# Reading a Binder Through Its Changes: A Minibinder Against Glutaredoxin 3

The target is glutaredoxin 3 from a Planctomycetota bacterium, possibly one domain of the full protein. Glutaredoxins are small redox enzymes, and this one carries the family's typical Cys-Pro-Phe-Cys motif.

Target sequence: MTTKPKVTVYRTAYCPFCIQAVRFLRELGVEFEEVSLDDHPDRRAFTSSILPGHTTVPLVVVGDRPLGGLDDLHALHRRGALLSALSG

The binder is a 73-residue minibinder, a small helical protein.

Starting design: GNRIIKLLKKFYKKMAEKFPDDKDEYIRAFYSDVEKVKNGEREEVKKDFEDYLEAVKDEELRALAEEIIDALN

Folding the sequences together gives this model.
């Protein structure tokens, strides 16, 4: 157990589900960085380039492995797999 | 009650007007917040709007968020 993978949340400022995802991760005690796409000329293309078929924010990425958006975090949490996914 | 739901609608309608490319997201967020209020999860919605105040700079949206927070107390 040398270094935790970096958790990144791609978001915009006026994004309701981004706000919910960020708070959810904070309440779980997860360290993460937020990357704003407010100035990005094509957010849909950007997120799709990281996770094919994912055209929205939030997009949560662990190291180089995309997890998905808020619904994906909730699904992982419901089955008890979220903290493991965020660590690995 | 009705005041909270009217304020939530006004907030997300204003968001959709300012950011029309994200309109569908704001519609979904409105119904999600209404469900939380109806299910007794008012504190979760209140925390969401407190966090919006950290991100939102538009004065009208900030005033609406503050009214929503007050209505959820």
């Amino acid at each position: 157990m040398t270094t935790k993978p970096k958790v990144t949340v791609y978001r915009t400022a006026y994004c309701p589900f981004c706000i919910q995802a960020v708070r959810f991760l904070r309440e779980l005690g997860v360290e993460f960085e937020e990357v704003s796409l407010d100035d990005h000329p094509d957010r849909r293309a950007f997120t799709s380039s990281i996770l094919p078929g994912h055209t929205t924010v939030p997009l949560v990425v662990v190291g180089d492995r995309p997890l998905g958006g808020l619904d994906d975090l909730h699904a992982l949490h419901r089955r008890g797999a979220l903290l493991s996914a965020l660590s690995g | 009650g009705n005041r909270i739901i009217k304020l939530l609608k006004k907030f997300y309608k204003k968001m959709a007007e300012k950011f029309p490319d994200d309109k569908d997201e704001y519609i979904r967020a409105f119904y999600s917040d209404v469900e939380k209020v109806k299910n007794g999860e008012r504190e979760e919605v209140k925390k969401d709007f407190e966090d919006y105040l950290e991100a939102v700079k538009d004065e009208e949206l900030r005033a609406l968020a503050e009214e929503i927070i007050d209505a959820l107390n």

Everything here is computed, not measured: both the structures and the verdicts on binding come from predicted complexes. The starting design has no confident placement on the target, so we can't say which of its residues touch what. Each variant below is made from the current lead, the best design so far, and replaces it only if it is predicted to do better.

## 1. D48Y and A55Y

This variant makes two changes in the binder's helix 3: D48, an acid, and A55, a small residue, both become tyrosine. Together they are predicted to leave an equally good binder, and the starting design stays the current lead.

Neither position has a reliable contact before or after. Tyrosine offers an aromatic ring and a hydroxyl, but without a trustworthy placement the model can't show whether either is used.

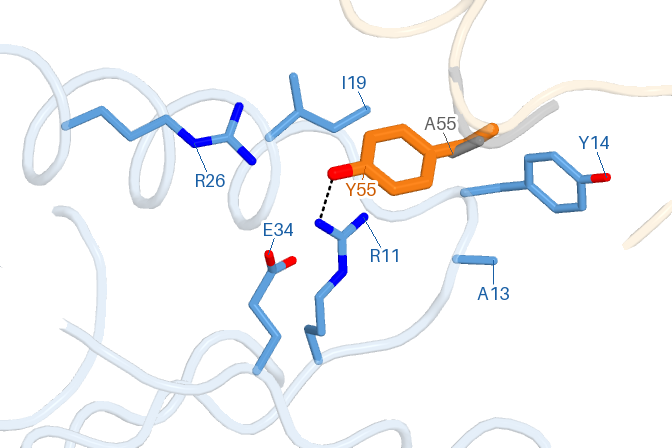
A55Y, with the old side chain in gray, the new one in orange and target residues R11, A13, Y14, I19, R26 and E34 in blue. Throughout, dashed lines are the polar contacts of just the one model drawn; only those that persist from model to model count as bonds in the text.

## 2. D51Y

D51 also sits in helix 3, and here its negative charge gives way to a tyrosine. The predicted binding outcome, with the current lead as the point of comparison, is a wash, so D51 stays.

Again the placement is uncertain on both sides of the change. The contacts give no explanation, and the result says little about what this position prefers.

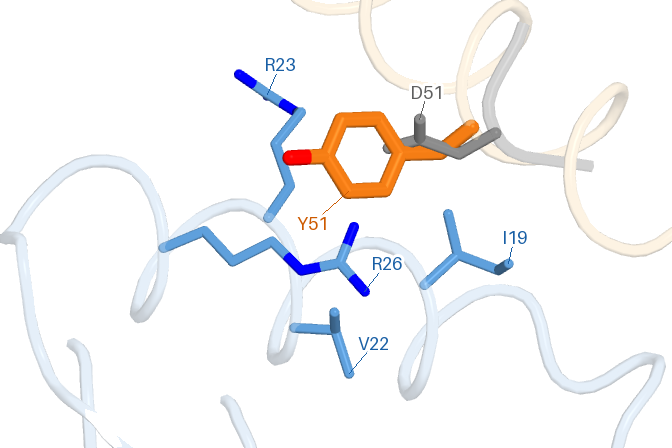
D51Y, shown with target residues I19, V22, R23 and R26.

## 3. D21Q

D21 lies in the loop between helices 1 and 2. This change keeps a polar side chain but removes its negative charge. For binding to the target, D21Q is predicted to be beneficial, and it becomes the current lead.

D21 had no dependable contact, while Q21 only grazes the target's R43. That is too little to account for the gain, especially as an acid would ordinarily suit an arginine better. The cause remains open.

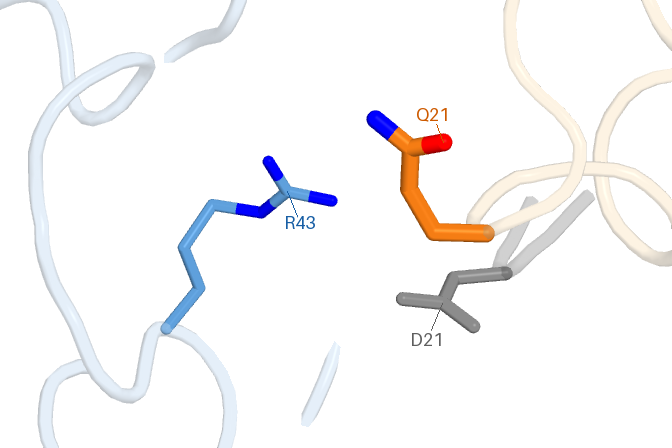
D21Q, shown with target residue R43.

## 4. R28Q and K47E

Two basic residues change at once: R28 in helix 2 becomes a neutral glutamine, and K47 in helix 3 becomes an acidic glutamate. For this variant, predicted affinity for the target falls relative to the current lead, which stays as it was.

In the lead, R28 rests against the target's F17, while K47 lies along R23 and forms a salt bridge with E27. With both changes made, neither residue has a confident placement. K47E puts a negative charge where a positive one had paired with E27, which probably hurts, but the two changes were not separated.

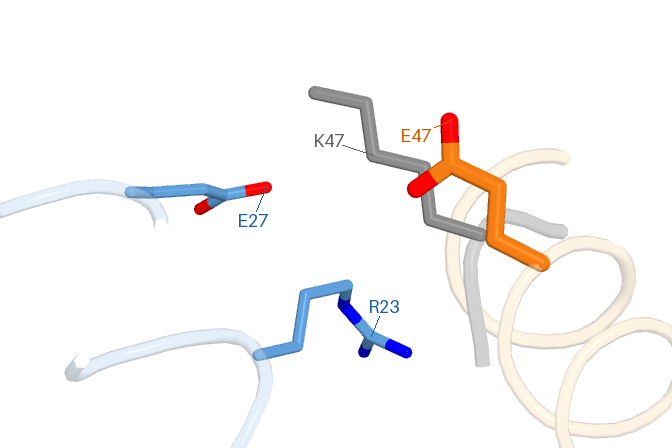
K47E, shown with target residues R23 and E27.

## 5. Y52I

Y52, in helix 3, exchanges its aromatic ring for a smaller, purely greasy side chain. When Y52I is modeled, the complex with the target is predicted to be unaffected, and tyrosine stays in the lead.

Y52 sits against the target's P16 and I19, whereas I52 makes only a light contact with I19. The lost contact would suggest a penalty, yet none is predicted. Isoleucine's remaining greasy character may compensate, though the contacts don't settle it.

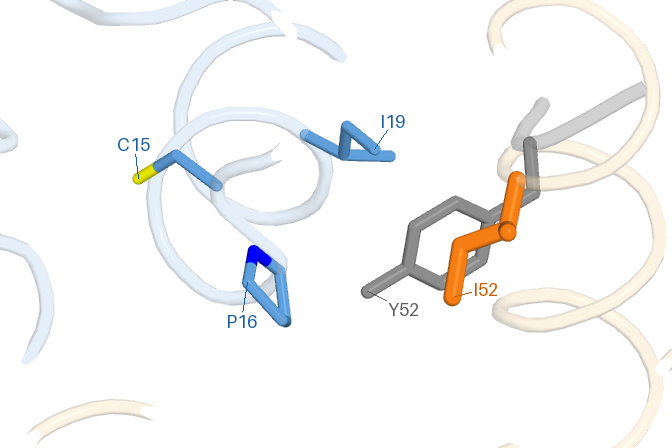
Y52I, shown with target residues C15, P16 and I19.

## 6. F19H

F19 is in the loop after helix 1, and histidine is a smaller, more polar aromatic. When F19H is introduced into the current lead, predicted binding is left essentially unchanged. F19 is therefore retained for now.

Both side chains pack against the target's Y14. The likely reason for the tie is that histidine keeps an aromatic ring to place beside that tyrosine.

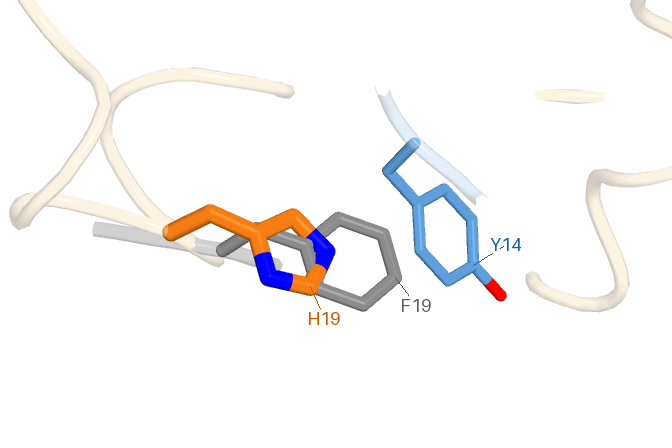
F19H, shown with target residue Y14.

## 7. Y12W and F19H

The same histidine returns, now with a second change: Y12, in helix 1, becomes tryptophan, the largest aromatic. The pair is predicted to leave a much stronger binder, and both changes enter the current lead.

W12 packs against the target's P16, as Y12 did, and H19 stays on Y14. Elsewhere, E25 now reaches C15, S32 meets F17, and K47 trades its side-chain packing on R23 for a hydrogen bond from its backbone. F19H alone made no difference, so the gain depends on Y12W, either by itself or in combination with H19. Tryptophan's larger surface suits a proline, which may be part of the reason.

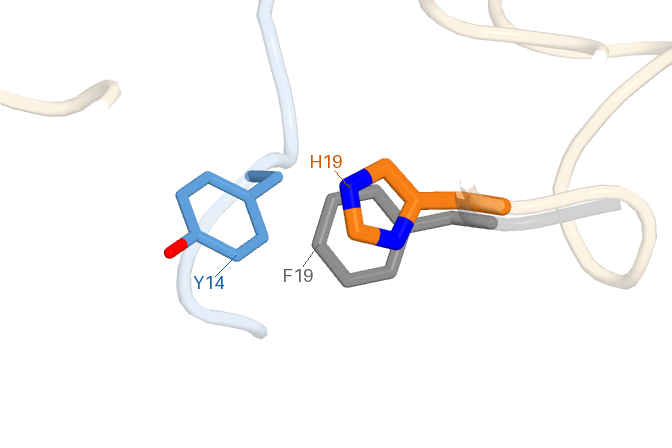
F19H in the variant that also carries Y12W, shown with target residue Y14.

## 8. E44Q

E44, in helix 3, forms a salt bridge with the target's R23. Glutamine is nearly the same size but has no charge. Compared with the current lead, the predicted binding outcome for E44Q is a loss, and E44 stays.

Q44 holds no steady contact with the target. D51 moves onto R23, but D48 loses a hydrogen bond to Q20. The simplest inference is that the charge matters: a neutral side chain cannot form a salt bridge with the arginine.

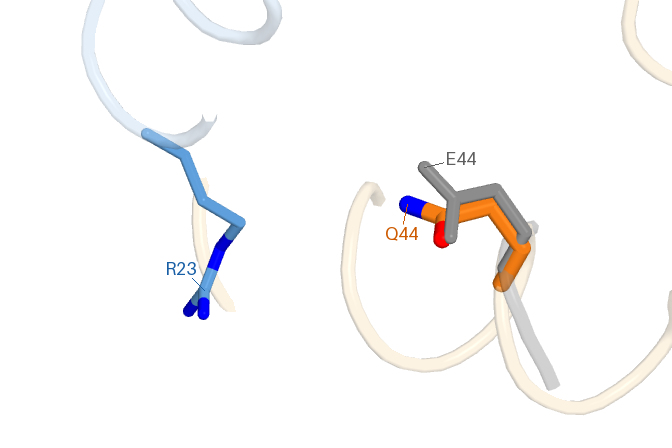
E44Q, shown with target residue R23.

## 9. D22P and D51E

D22, in the loop before helix 2, becomes proline, while D51 in helix 3 becomes glutamate, an acid with a longer side chain. For binding to the target, the pair is predicted to be very harmful, so the lead is unchanged.

In the lead, D22 forms a salt bridge with the target's R43; D51 does the same with R23 and also packs on I19. In the variant, neither position has a confident placement. D22P removes a charge that had an arginine partner, a plausible source of harm, but D51E's share can't be told apart.

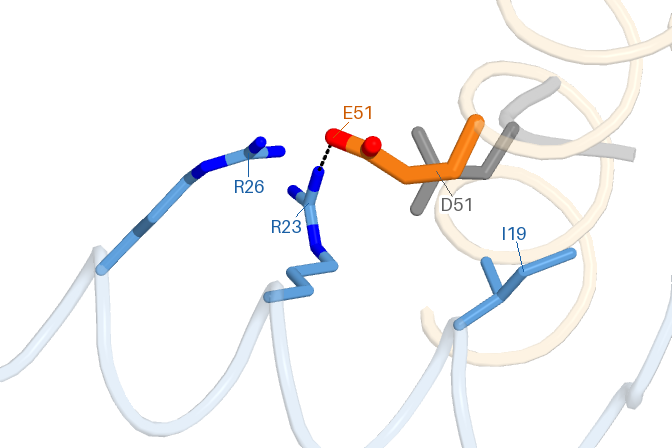
D51E, shown with target residues I19, R23 and R26.

## 10. V56F

V56 sits in the loop after helix 3, where it only brushes the target's Y14. Phenylalanine is larger and aromatic. For the V56F variant, predicted affinity rises relative to the current lead, and F56 is carried forward.

F56 packs on both Y14 and I19. Nearby, the backbone of K57 gains a hydrogen bond to Y14, and L61 settles against the same tyrosine. The bigger greasy side chain probably helps by covering more of this surface.

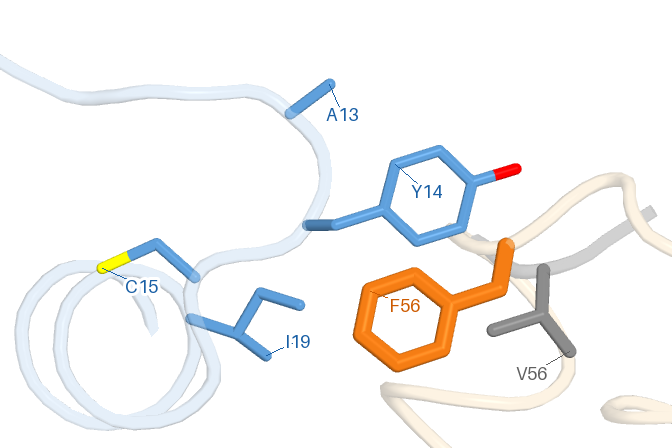
V56F, shown with target residues A13, Y14, C15 and I19.

## 11. Y52A

Y52 is tested again, this time cut down to alanine. When Y52A is modeled, the complex is predicted to be strongly destabilized, and the tyrosine stays.

In the current lead, Y52 packs on P16 and I19 and hydrogen-bonds to Q20. A52 has no confident placement. Alanine offers neither the greasy bulk nor the hydroxyl, so losing both is the likely problem.

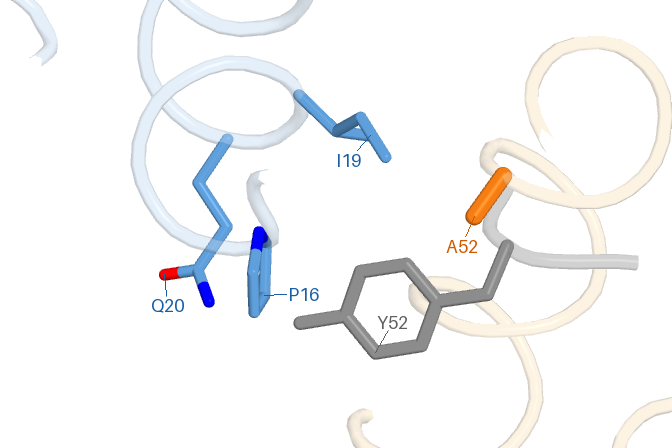
Y52A, shown with target residues P16, I19 and Q20.

## 12. E25Q and Y26L

These neighbors in helix 2 change together: E25 loses its charge, and Y26 loses its ring and hydroxyl. When the pair is introduced into the current lead, predicted binding is weakened, and neither is kept.

E25 had packed on C15, P16 and F17. Q25 keeps only F17, though its side chain gains a hydrogen bond to the backbone of V57. L26 still packs on P16 but loses the bond Y26 made to the backbone of Y14, as leucine has no polar group to offer. That loss may matter, but the pair leaves the blame shared.

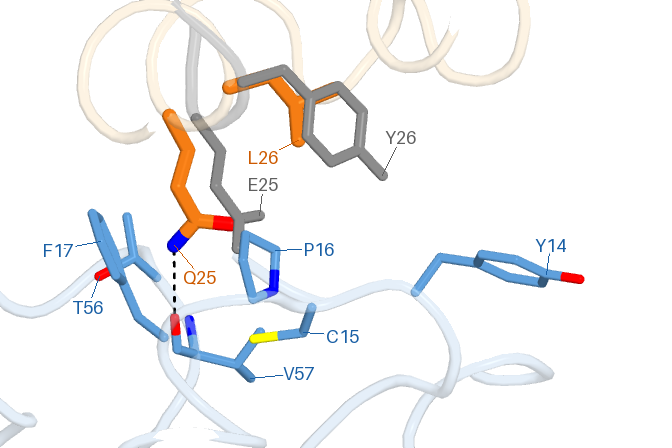
E25Q and Y26L, shown with target residues Y14, C15, P16, F17, T56 and V57.

## 13. K47R

K47 changes again, now to arginine, which keeps the positive charge on a bulkier side chain. K47R is predicted to leave an equally good binder, and lysine remains in the lead.

The hydrogen bond to R23 comes from the backbone and survives the swap. R47 does bring its positive charge close to that of R23, while A55 gains a contact with I19. Keeping the same charge and the backbone bond probably explains the small effect.

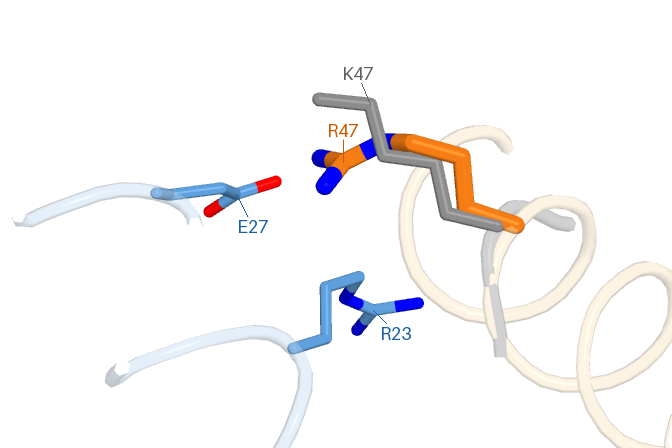
K47R, shown with target residues R23 and E27.

## 14. A29L

A29, in helix 2, is a small residue resting on the target's P16. Leucine is considerably larger. Against the current lead, the predicted binding outcome for A29L is a large loss, and alanine stays.

L29 keeps P16 and adds F17, and M15, A55 and D58 all pick up contacts too. Meanwhile E25 loses P16 and D48 loses Q20. More contact has not meant better predicted binding; the added bulk may be crowding a tight spot.

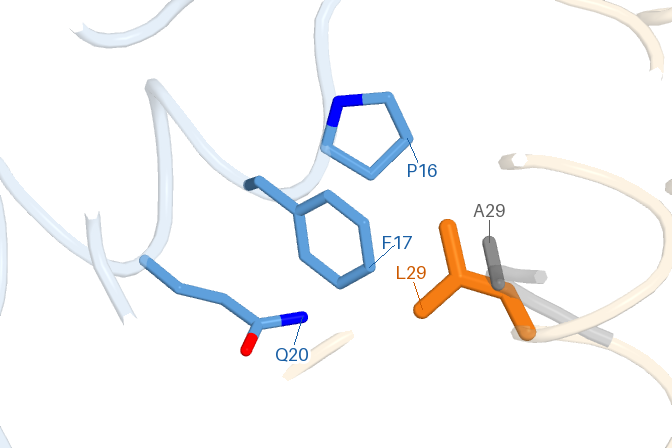
A29L, shown with target residues P16, F17 and Q20.

## 15. D51E and Y52I

Two changes seen before, in other settings, now come together in helix 3. For binding to the target, they are predicted to be very harmful, and the lead stays as it is.

E51 keeps both its salt bridge with R23 and its packing on I19. I52, however, only skims I19, losing P16 and the hydrogen bond to Q20. E25's contact with P16 and K57's backbone bond to Y14 also disappear. The contacts point toward Y52I, since isoleucine cannot hydrogen-bond through its side chain, but D51E may contribute.

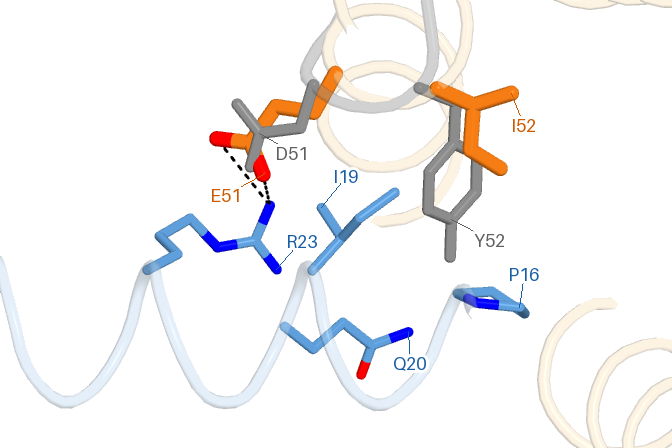
D51E and Y52I, shown with target residues P16, I19, Q20 and R23.

## 16. F56M

F56 becomes methionine, which is greasy and flexible but not aromatic. For the F56M variant, predicted affinity falls relative to the current lead, so phenylalanine stays.

M56 touches Y14 only lightly and loses I19. K57's backbone bond to Y14 and L61's packing on it go as well. Methionine lacks the flat ring that phenylalanine sets against this patch, a reasonable explanation for the drop.

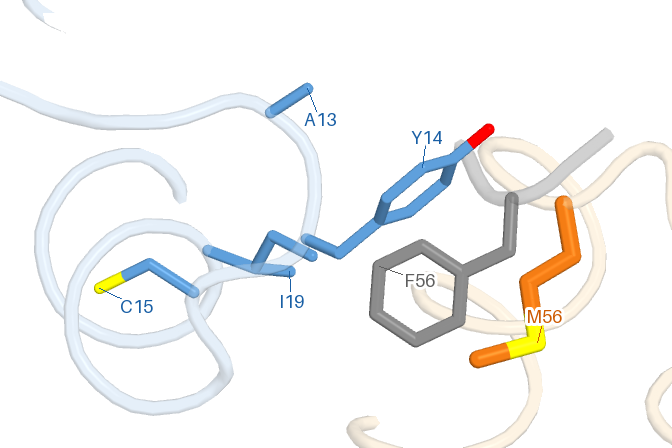
F56M, shown with target residues A13, Y14, C15 and I19.

## The design that comes out on top

The best design overall is the lead from the V56F variant, carrying Y12W, F19H, D21Q and V56F. It is predicted to bind far better than the starting design, and its interface is now placed with confidence.

Final design: GNRIIKLLKKFWKKMAEKHPQDKDEYIRAFYSDVEKVKNGEREEVKKDFEDYLEAFKDEELRALAEEIIDALN

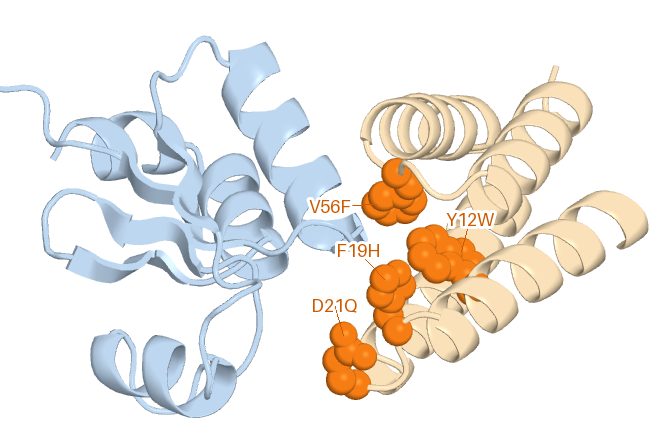
The whole final complex, with the target in pale blue, the binder in pale orange and the side chains that differ from the start as orange spheres.

## What this target wants from a binder

The predictions favor a greasy, largely aromatic surface around the target's Y14, P16 and I19. W12 and Y52 cover P16, H19 and F56 lie on Y14, and Y52 and F56 also reach I19. At position 56, phenylalanine is favored over both valine and methionine. At 52, tyrosine is the safe choice: alanine is costly, while isoleucine was tolerated in an early lead but not later alongside D51E. At 19, phenylalanine and histidine look interchangeable on their own.

Around that surface, the target's arginines call for acids. E44, D48 and D51 form salt bridges with R23, and D22 forms one with R43. Only E44 was neutralized on its own, with a predicted loss; the case for D22 is less certain because its change came paired. Position 21 is a reminder not to add acids by rule, since glutamine is preferred there over aspartate.

Helix 2 needs a close fit. Position 29 should stay small, and E25 and Y26 are best left alone, though they were only changed together. At 47, lysine and arginine serve equally well, while the acid did poorly alongside R28Q.

Things to avoid, then, are removing the charge at E44, trimming the aromatics at 52 and 56, and adding bulk at 29, even when it appears to bring new contacts.